Designing a nanobody against a DUF4248 domain-containing protein

The target is a DUF4248 domain-containing protein: MQENEVKKSAITINDYYAKLSKKEKSQILGYLITHYGFRYNTIQQKLTGKSDFNPRDLLVVKTVIKEDLWRSN

The starting nanobody, numbered sequentially along the chain, is: QLQLVESGGGLVQAGGSLRLSCTASGSTDVEGWFRQGPGKEREFVASIDVSSGETYYVDSVKGRFTISRDNAKNTLYLQMNSLKSEDTAVYYCAADQEIGGEIEIHWGKGTRVTVSS

A model of the two together, with the target as the first chain:
Amino acid sequence: MQENEVKKSAITINDYYAKLSKKEKSQILGYLITHYGFRYNTIQQKLTGKSDFNPRDLLVVKTVIKEDLWRSN
Amino acid sequence: QLQLVESGGGLVQAGGSLRLSCTASGSTDVEGWFRQGPGKEREFVASIDVSSGETYYVDSVKGRFTISRDNAKNTLYLQMNSLKSEDTAVYYCAADQEIGGEIEIHWGKGTRVTVSS
Repeated sequence: MQENEVKKSAITINDYYAKLSKKEKSQILGYLITHYGFRYNTIQQKLTGKSDFNPRDLLVVKTVIKEDLWRSN
Repeated sequence: QLQLVESGGGLVQAGGSLRLSCTASGSTDVEGWFRQGPGKEREFVASIDVSSGETYYVDSVKGRFTISRDNAKNTLYLQMNSLKSEDTAVYYCAADQEIGGEIEIHWGKGTRVTVSS
């Protein structure tokens, strides 16, 4: 049950990221690395669906997206 | 709808302590604290996985702030020690609830913390 709900949230994030332009992808990646200490390869794999989000990372990434924090830095 | 109710903010002198509380009206998967200082964007402070108890902190608060949870009371805490003027902000409780297909996060109204020198 919880695994399926985590996968649903991750799919939504992956879809959001996929719709971003190349410039926008660089911006959100830079924001996450700079403000939350993600390593580039790790967060890129999660955003592209090649690895799973843990629940902690879900909160951070969902917040950054929902609040458009990466666009207004 | 999930509701988050915060309390515990106030005015405190540098070096002092405050404990923030946030009570949730329903089940959550991950809970955390964000803050927004004067002229700054909202930033992550700390989070806790409700089921595992795993915690994460932004580097600037490590060793000074402690996030914890009382599962019986459905209440999240942030113990803030050794407060500095740069900790002055509105602190927001946040929660992820795995019930929808949209990108959603739930917020409290915020509680103001002012650290005077």

None of these binders has been made or tested, so every structure and every effect on binding is computed rather than measured.

Step 1. Is predicted binding to the target enhanced by the binder replacement D49S?

Prediction: No, essentially unaltered. An acidic side chain gives way to a small neutral one, but neither version can be placed reliably on the target, so there are no contacts to compare. The starting sequence remains the working design.

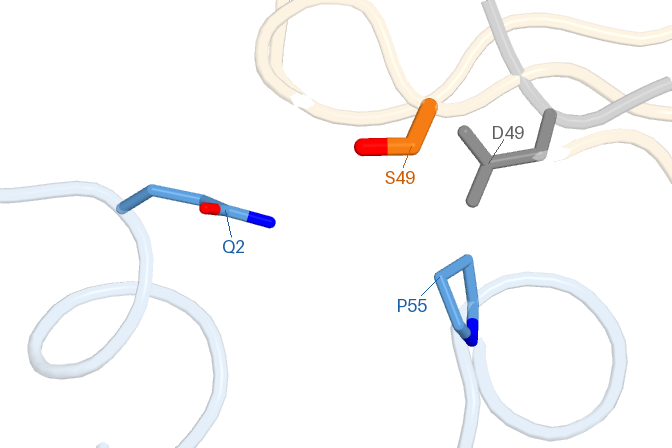
D49S is shown with the old side chain in gray, the new one in orange, and target Q2 and P55 in blue. Each close-up shows one of several predicted models, with close polar atoms joined by dashes; the description keeps to bonds found in a majority of the models.

Step 2. Does T55I+I99L gain or lose predicted affinity compared with the working design?

Prediction: It gains affinity and becomes the working design. Binder position 55 trades a hydroxyl for more hydrocarbon, while position 99 changes its branching. Neither new residue makes a consistent target contact here, so the contacts do not explain the gain, and neither replacement can be credited alone.

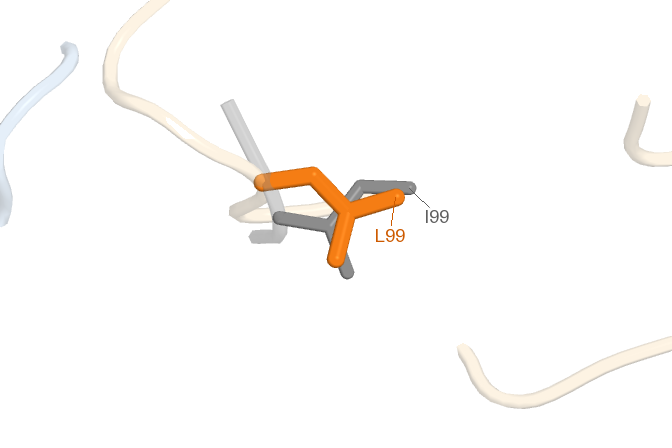
I99L is shown with no target residue near enough to draw.

Step 3. Would you keep the S47K variant or drop it?

Prediction: Drop it; modelled binding suffers badly. Binder S47 lightly brushes target R56 and L59, whereas the lysine variant has no dependable placement. A long, positive side chain is probably unwelcome beside the target's arginine.

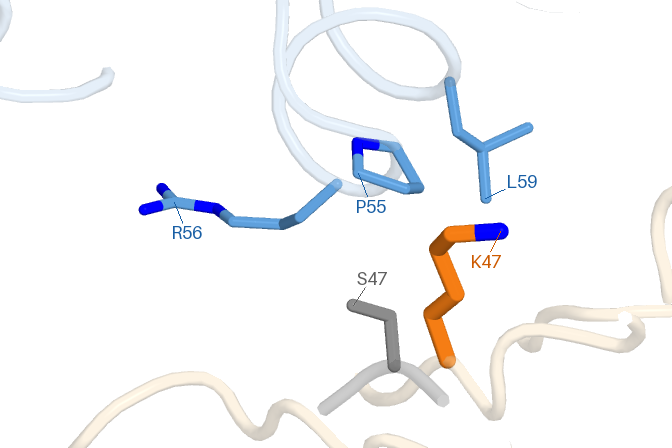
S47K is shown with target P55, R56 and L59.

Step 4. Is binding expected to be worse or better with G32L+S47P?

Prediction: Worse. Binder G32 grazes target L59, and binder S47 grazes target R56 and L59. After the replacements, the binding arrangement becomes uncertain. Leucine adds bulk where there was no side chain, and proline restricts the backbone; either could be responsible.

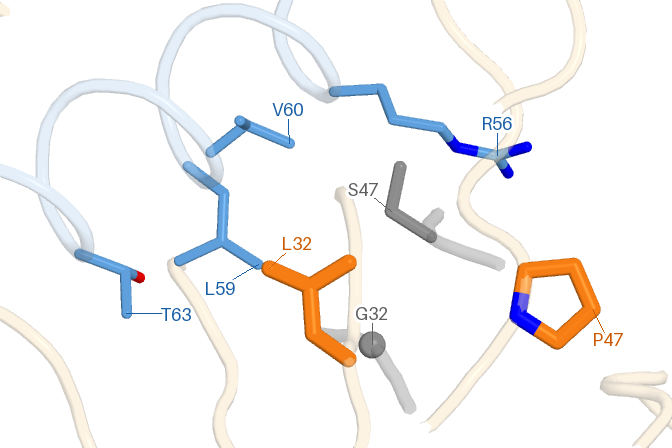
G32L+S47P is shown with target R56, L59, V60 and T63.

Step 5. Is predicted binding enhanced by S47Q+D49V+E98F?

Prediction: No, essentially unaltered, so the working design stays. Binder Q47 hydrogen-bonds to the backbone of target R56, and binder V49 extends its position's packing from target P55 to R56 as well. Binder E54 also gains a salt bridge to that arginine. However, replacing binder E98 gives up packing on target K7, hydrogen bonding to S9 and a salt bridge to K62, with only a backbone hydrogen bond to K62 in return. The gains and losses may cancel.

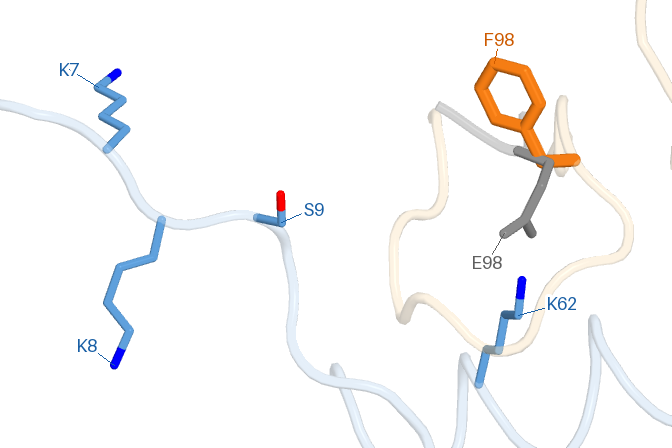
E98F is shown with target K7, K8, S9 and K62.

Step 6. Does V30Y+I105V gain or lose computed affinity relative to the working design?

Prediction: It loses affinity. Binder V30 rests against target P55 and L59, and binder I105 against target L59 and K62. The variant has no well-defined position on the target. Tyrosine may crowd this patch or the shorter valine may underfill it, but their effects cannot be separated.

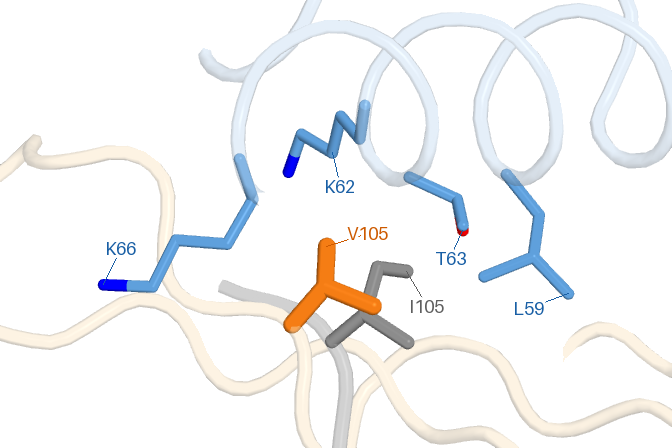
I105V is shown with target L59, K62, T63 and K66.

Step 7. Would you keep Y56R or drop it?

Prediction: Keep it; modelled binding improves greatly. Binder Y56 hydrogen-bonds to target N54 and lies against target N54 and R56. The new arginine still lies against target R56, but also forms a salt bridge with target D57, hydrogen-bonds to the backbone of target Y36 and packs against target F38.

Nearby, binder E54 takes over the bond to target N54, and binder S47 bonds to the backbone of target R56. Arginine's reach and positive, hydrogen-donating tip seem well matched to a site offering both an acid and an accessible backbone. Y56R joins the working design.

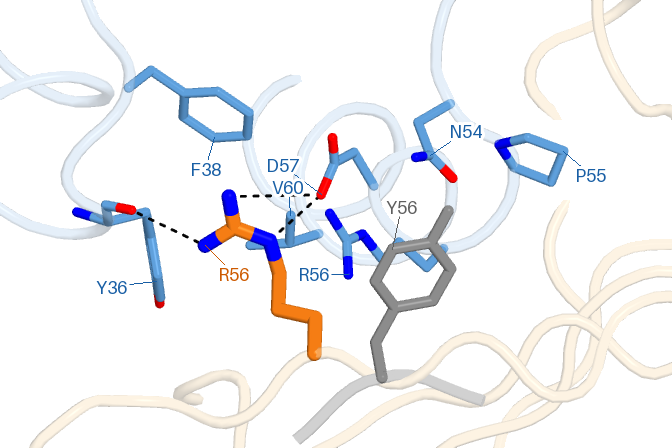
Y56R is shown with target Y36, F38, N54, R56 and D57.

Step 8. Is predicted binding worse or better with G32L+D49Y?

Prediction: Much worse. Binder G32 sits at the edge of target L59 and binder D49 rests on target P55, but with both enlarged the nanobody cannot be placed with confidence. Crowding is plausible. G32L also features in the loss at step 4, though in neither case on its own.

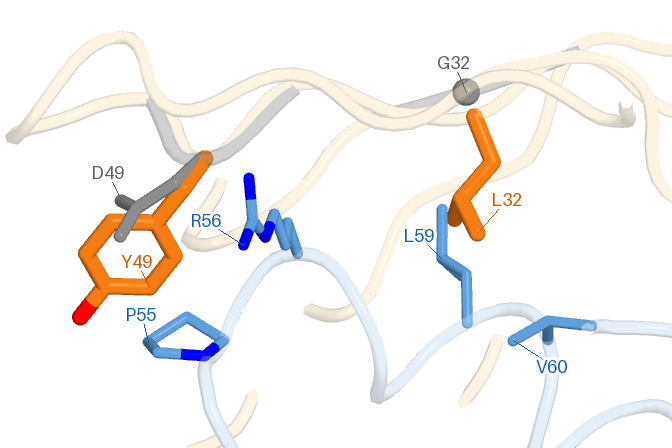
G32L+D49Y is laid onto the earlier design's pose, beside target P55, R56, L59 and V60.

Step 9. Is computed binding enhanced by E102R?

Prediction: No, greatly diminished. Binder position 102 keeps its backbone hydrogen bond to target K62 and even adds packing against target A10, while binder E41 loses contact with target L69. These changes hardly explain so large a drop. One possibility is that turning a negative charge positive is unfavorable near target lysines such as K7.

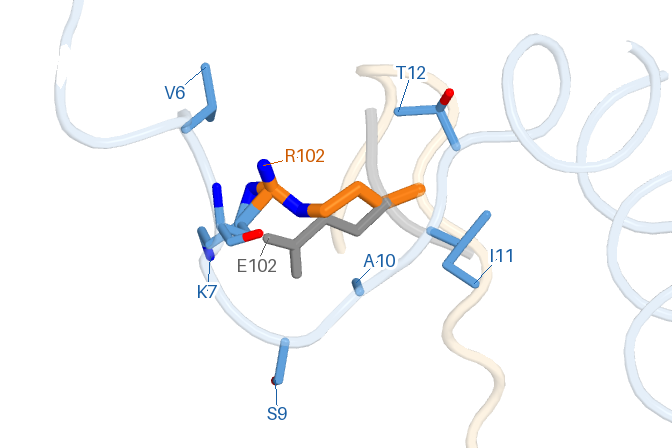
E102R is shown with target K7, S9, A10, I11 and T12.

Step 10. Does I55Y+I103E+E104D gain or lose predicted affinity?

Prediction: It loses a great deal, and no reliable complex emerges. In the working design, binder I55 bonds through its backbone to target R56, and binder E104 only skims target S9. Binder I103 pairs backbones with target I11 and nestles among target residues including I11, I13, Y16 and I65. Putting a charge into that hydrophobic setting is the likeliest cause, although it is not isolated.

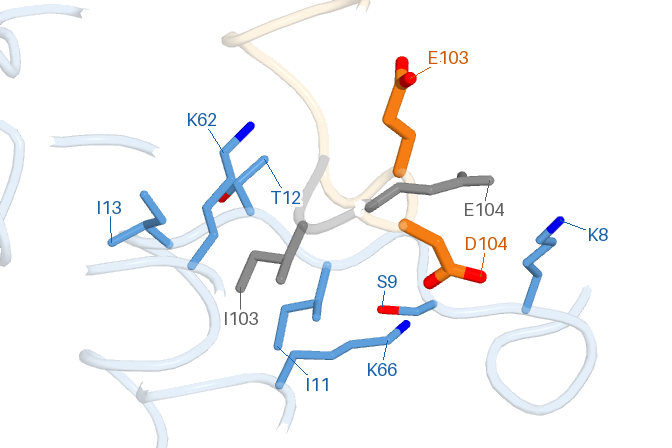
I103E+E104D is laid onto the earlier design's pose, beside target S9, I11, I13, K62 and K66.

Step 11. Would you keep S47A+A94R or drop it?

Prediction: Drop it; expected binding suffers severely. Alanine removes the hydroxyl from binder S47, which hydrogen-bonds to the backbone of target R56. Arginine brings bulk and charge to where binder A94 meets target L59. Either change could explain why the variant finds no settled arrangement.

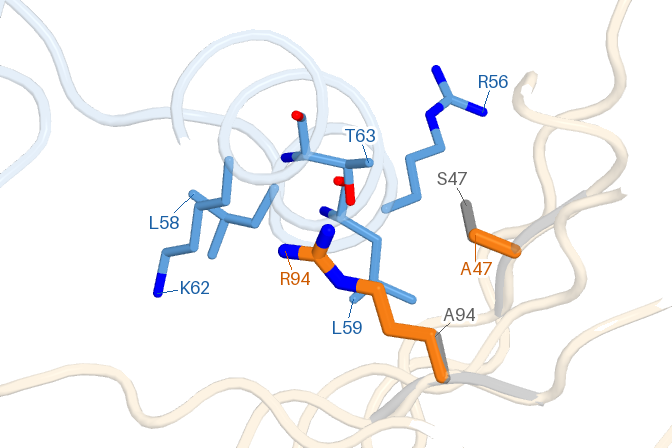
S47A+A94R is laid onto the earlier design's pose, beside target R56, L58, L59, K62 and T63.

Step 12. Is modelled binding worse or better with R56M in the binder?

Prediction: Much worse. Methionine lies against target Y36, D57 and V60, but cannot reproduce arginine's salt bridge to D57 or its hydrogen bond to the Y36 backbone. Binder A94 also loses contact with target L59. Length and packing apparently do not substitute for the charged tip.

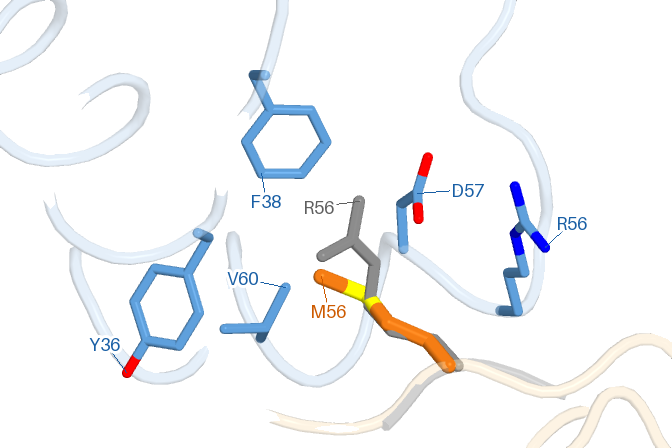
R56M is shown with target Y36, F38, R56, D57 and V60.

Step 13. Is predicted binding enhanced by E54W?

Prediction: No, diminished. Binder position 54 exchanges a hydrogen bond to target N54 for packing against target R56. Meanwhile binder V30 and D49 lose contact with target P55, and binder S47 loses its bond to the target backbone. The large ring seems to disturb its neighbors more than its own contact repays.

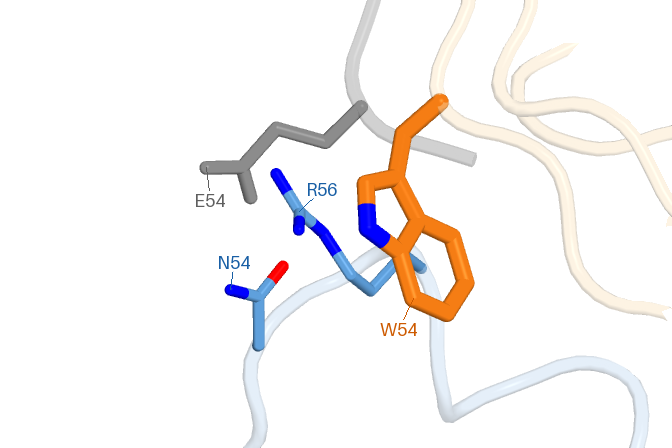
E54W is shown with target N54 and R56.

Step 14. Does D49A+E102V+E104I gain or lose computed affinity compared with the working design?

Prediction: It gains affinity, and all three replacements are carried forward. Binder A49 touches target R56 as well as P55. Binder V102 retains the backbone bond to target K62 and adds packing against target A10. Binder I104 settles against target K7 and A10, where glutamate only skimmed S9.

Although binder I105 loses contact with target L59, nonpolar side chains appear to fit these surfaces better than the acids do. The credit belongs to the set.

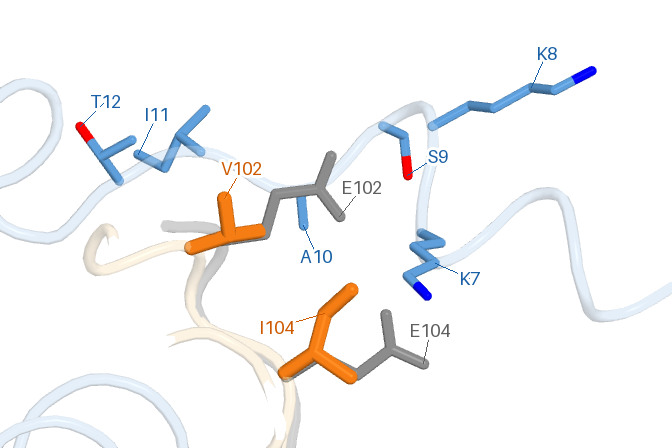
E102V+E104I is shown with target K7, K8, S9, A10, I11 and T12.

Step 15. Would you keep the binder reversion R56Y or drop it?

Prediction: Drop it; modelled binding suffers heavily. Tyrosine still lies against target R56, but the links to target Y36, F38 and D57 disappear. Binder S47 and E54 also lose their hydrogen bonds, suggesting that the binder's arginine supports a wider polar network.

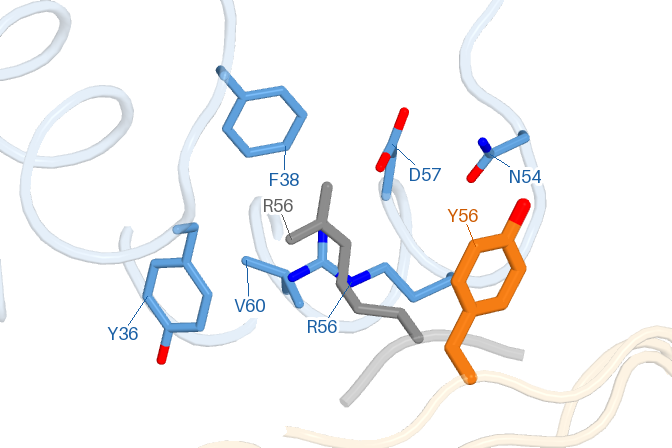
R56Y is shown with target Y36, F38, N54, R56 and D57.

Step 16. Is binding expected to be worse or better with R56Y+I104E+I105L?

Prediction: Much worse. Binder Y56 hydrogen-bonds to target N54 but lacks the salt bridge to target D57, and binder E104 gives up the packing against target K7 and A10. Binder L105 meets target K62 and T63 just as isoleucine does. Since R56Y alone causes a large predicted loss, this says little about the other two replacements.

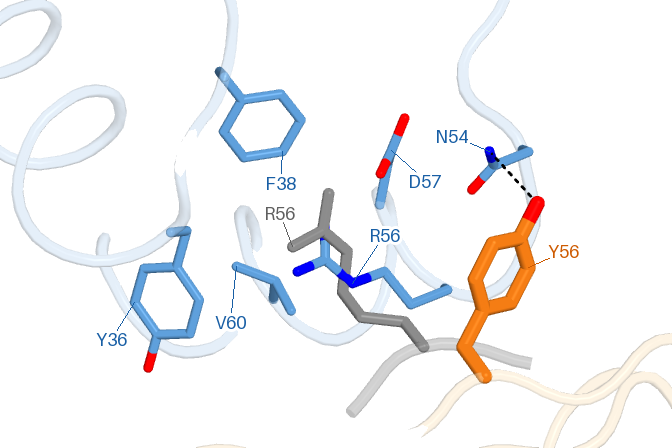
The R56Y part of this variant is shown with target Y36, F38, N54, R56 and D57.

Step 17. Is computed binding enhanced by V102R+I104E?

Prediction: No, diminished. Binder R102 keeps valine's contacts and adds target S9, but binder E104 leaves target K7 and A10 and merely grazes K62. The backbone pairing between binder G101 and target I13 is also lost. The charged pair probably seats this binder loop less well than the nonpolar pair.

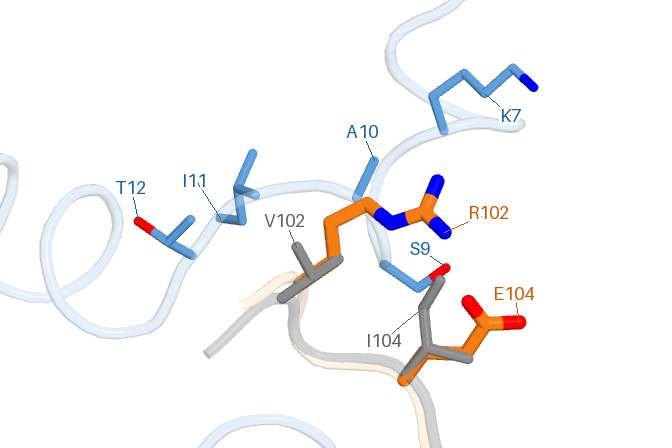
V102R+I104E is shown with target K7, S9, A10, I11 and T12.

Step 18. Does I55T+L99I+V102R gain or lose predicted affinity?

Prediction: It loses affinity by a wide margin. Binder T55 keeps the backbone bond to target R56, and binder R102 keeps the contacts with target A10 and K62. Binder position 99 slips from target P55 to a faint touch on L58, and binder D96 leaves target L59. These modest shifts do not account for the size of the loss, though its direction agrees with steps 2 and 9.

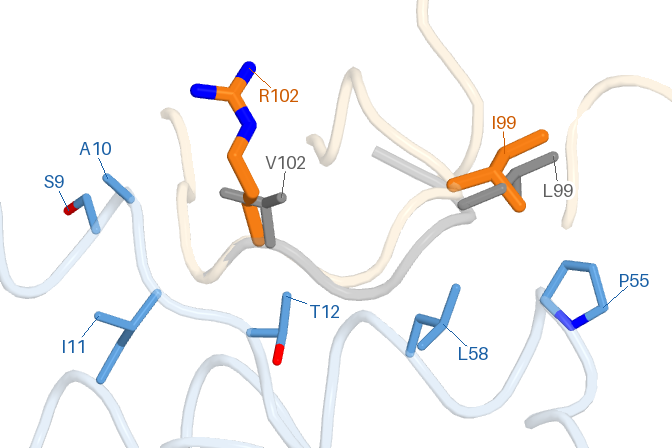
L99I+V102R is shown with target S9, A10, I11, T12, P55 and L58.

Step 19. Would you keep A94L+G101A+I105Y or drop it?

Prediction: Drop it; expected binding suffers greatly. In the working design, binder A94 meets target L59, binder G101 pairs backbones with target I13, and binder I105 rests on target K62 and T63. With all three enlarged, the placement becomes unreliable. Crowding against the target helix or loss of glycine's flexibility could be the cause.

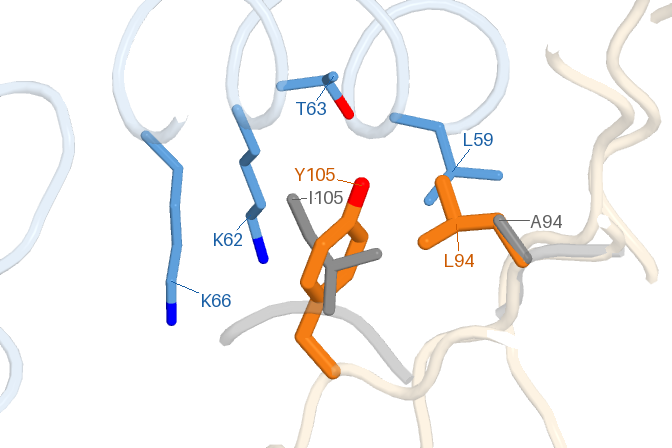
A94L+I105Y is laid onto the earlier design's pose, beside target L59, K62, T63 and K66.

The best design overall comes from step 14 and carries D49A+T55I+Y56R+I99L+E102V+E104I. It is predicted to bind far better than the start, with a confidently modelled interface.

Its sequence is: QLQLVESGGGLVQAGGSLRLSCTASGSTDVEGWFRQGPGKEREFVASIAVSSGEIRYVDSVKGRFTISRDNAKNTLYLQMNSLKSEDTAVYYCAADQELGGVIIIHWGKGTRVTVSS

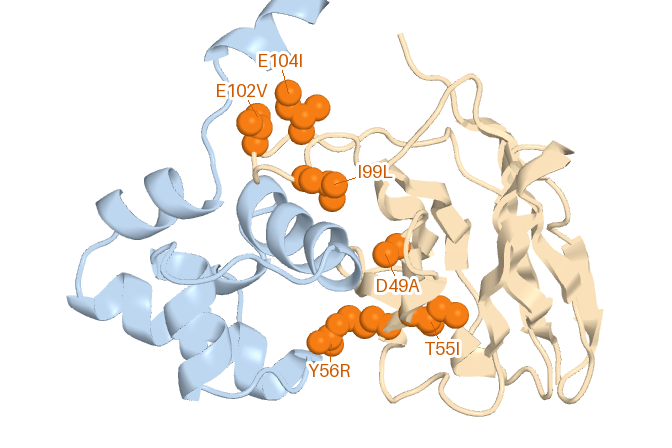
The final complex is shown with the target in pale blue, the binder in pale orange and the side chains that differ from the start as orange spheres.

What does this target want from a binder? The predictions most clearly favor arginine at binder position 56, reaching target D57, F38 and the Y36 backbone; tyrosine and methionine both fall far short. Around it, they favor hydrogen-bonding side chains, with binder S47 meeting the backbone of target R56 and binder E54 meeting target N54.

Much of the remaining modelled interface is nonpolar. Binder I103 sits among target I11, I13 and I65, and it and binder G101 pair with the target's backbone. Binder V30, F34, A94, I105 and W107 cover the helix bearing target L59 and T63, while binder R42, D96 and E98 add salt bridges to target E67, K62 and K7, respectively. Binder A49, V102 and I104 are favored as a group, as are I55 and L99.

The predictions argue against lysine at binder position 47, tryptophan at 54 and arginine at 102. Less certainly, because the evidence comes from combined replacements, they also discourage a charge at 103 and added bulk at 30, 32, 94 or 105, where the binder lies close to the target helix.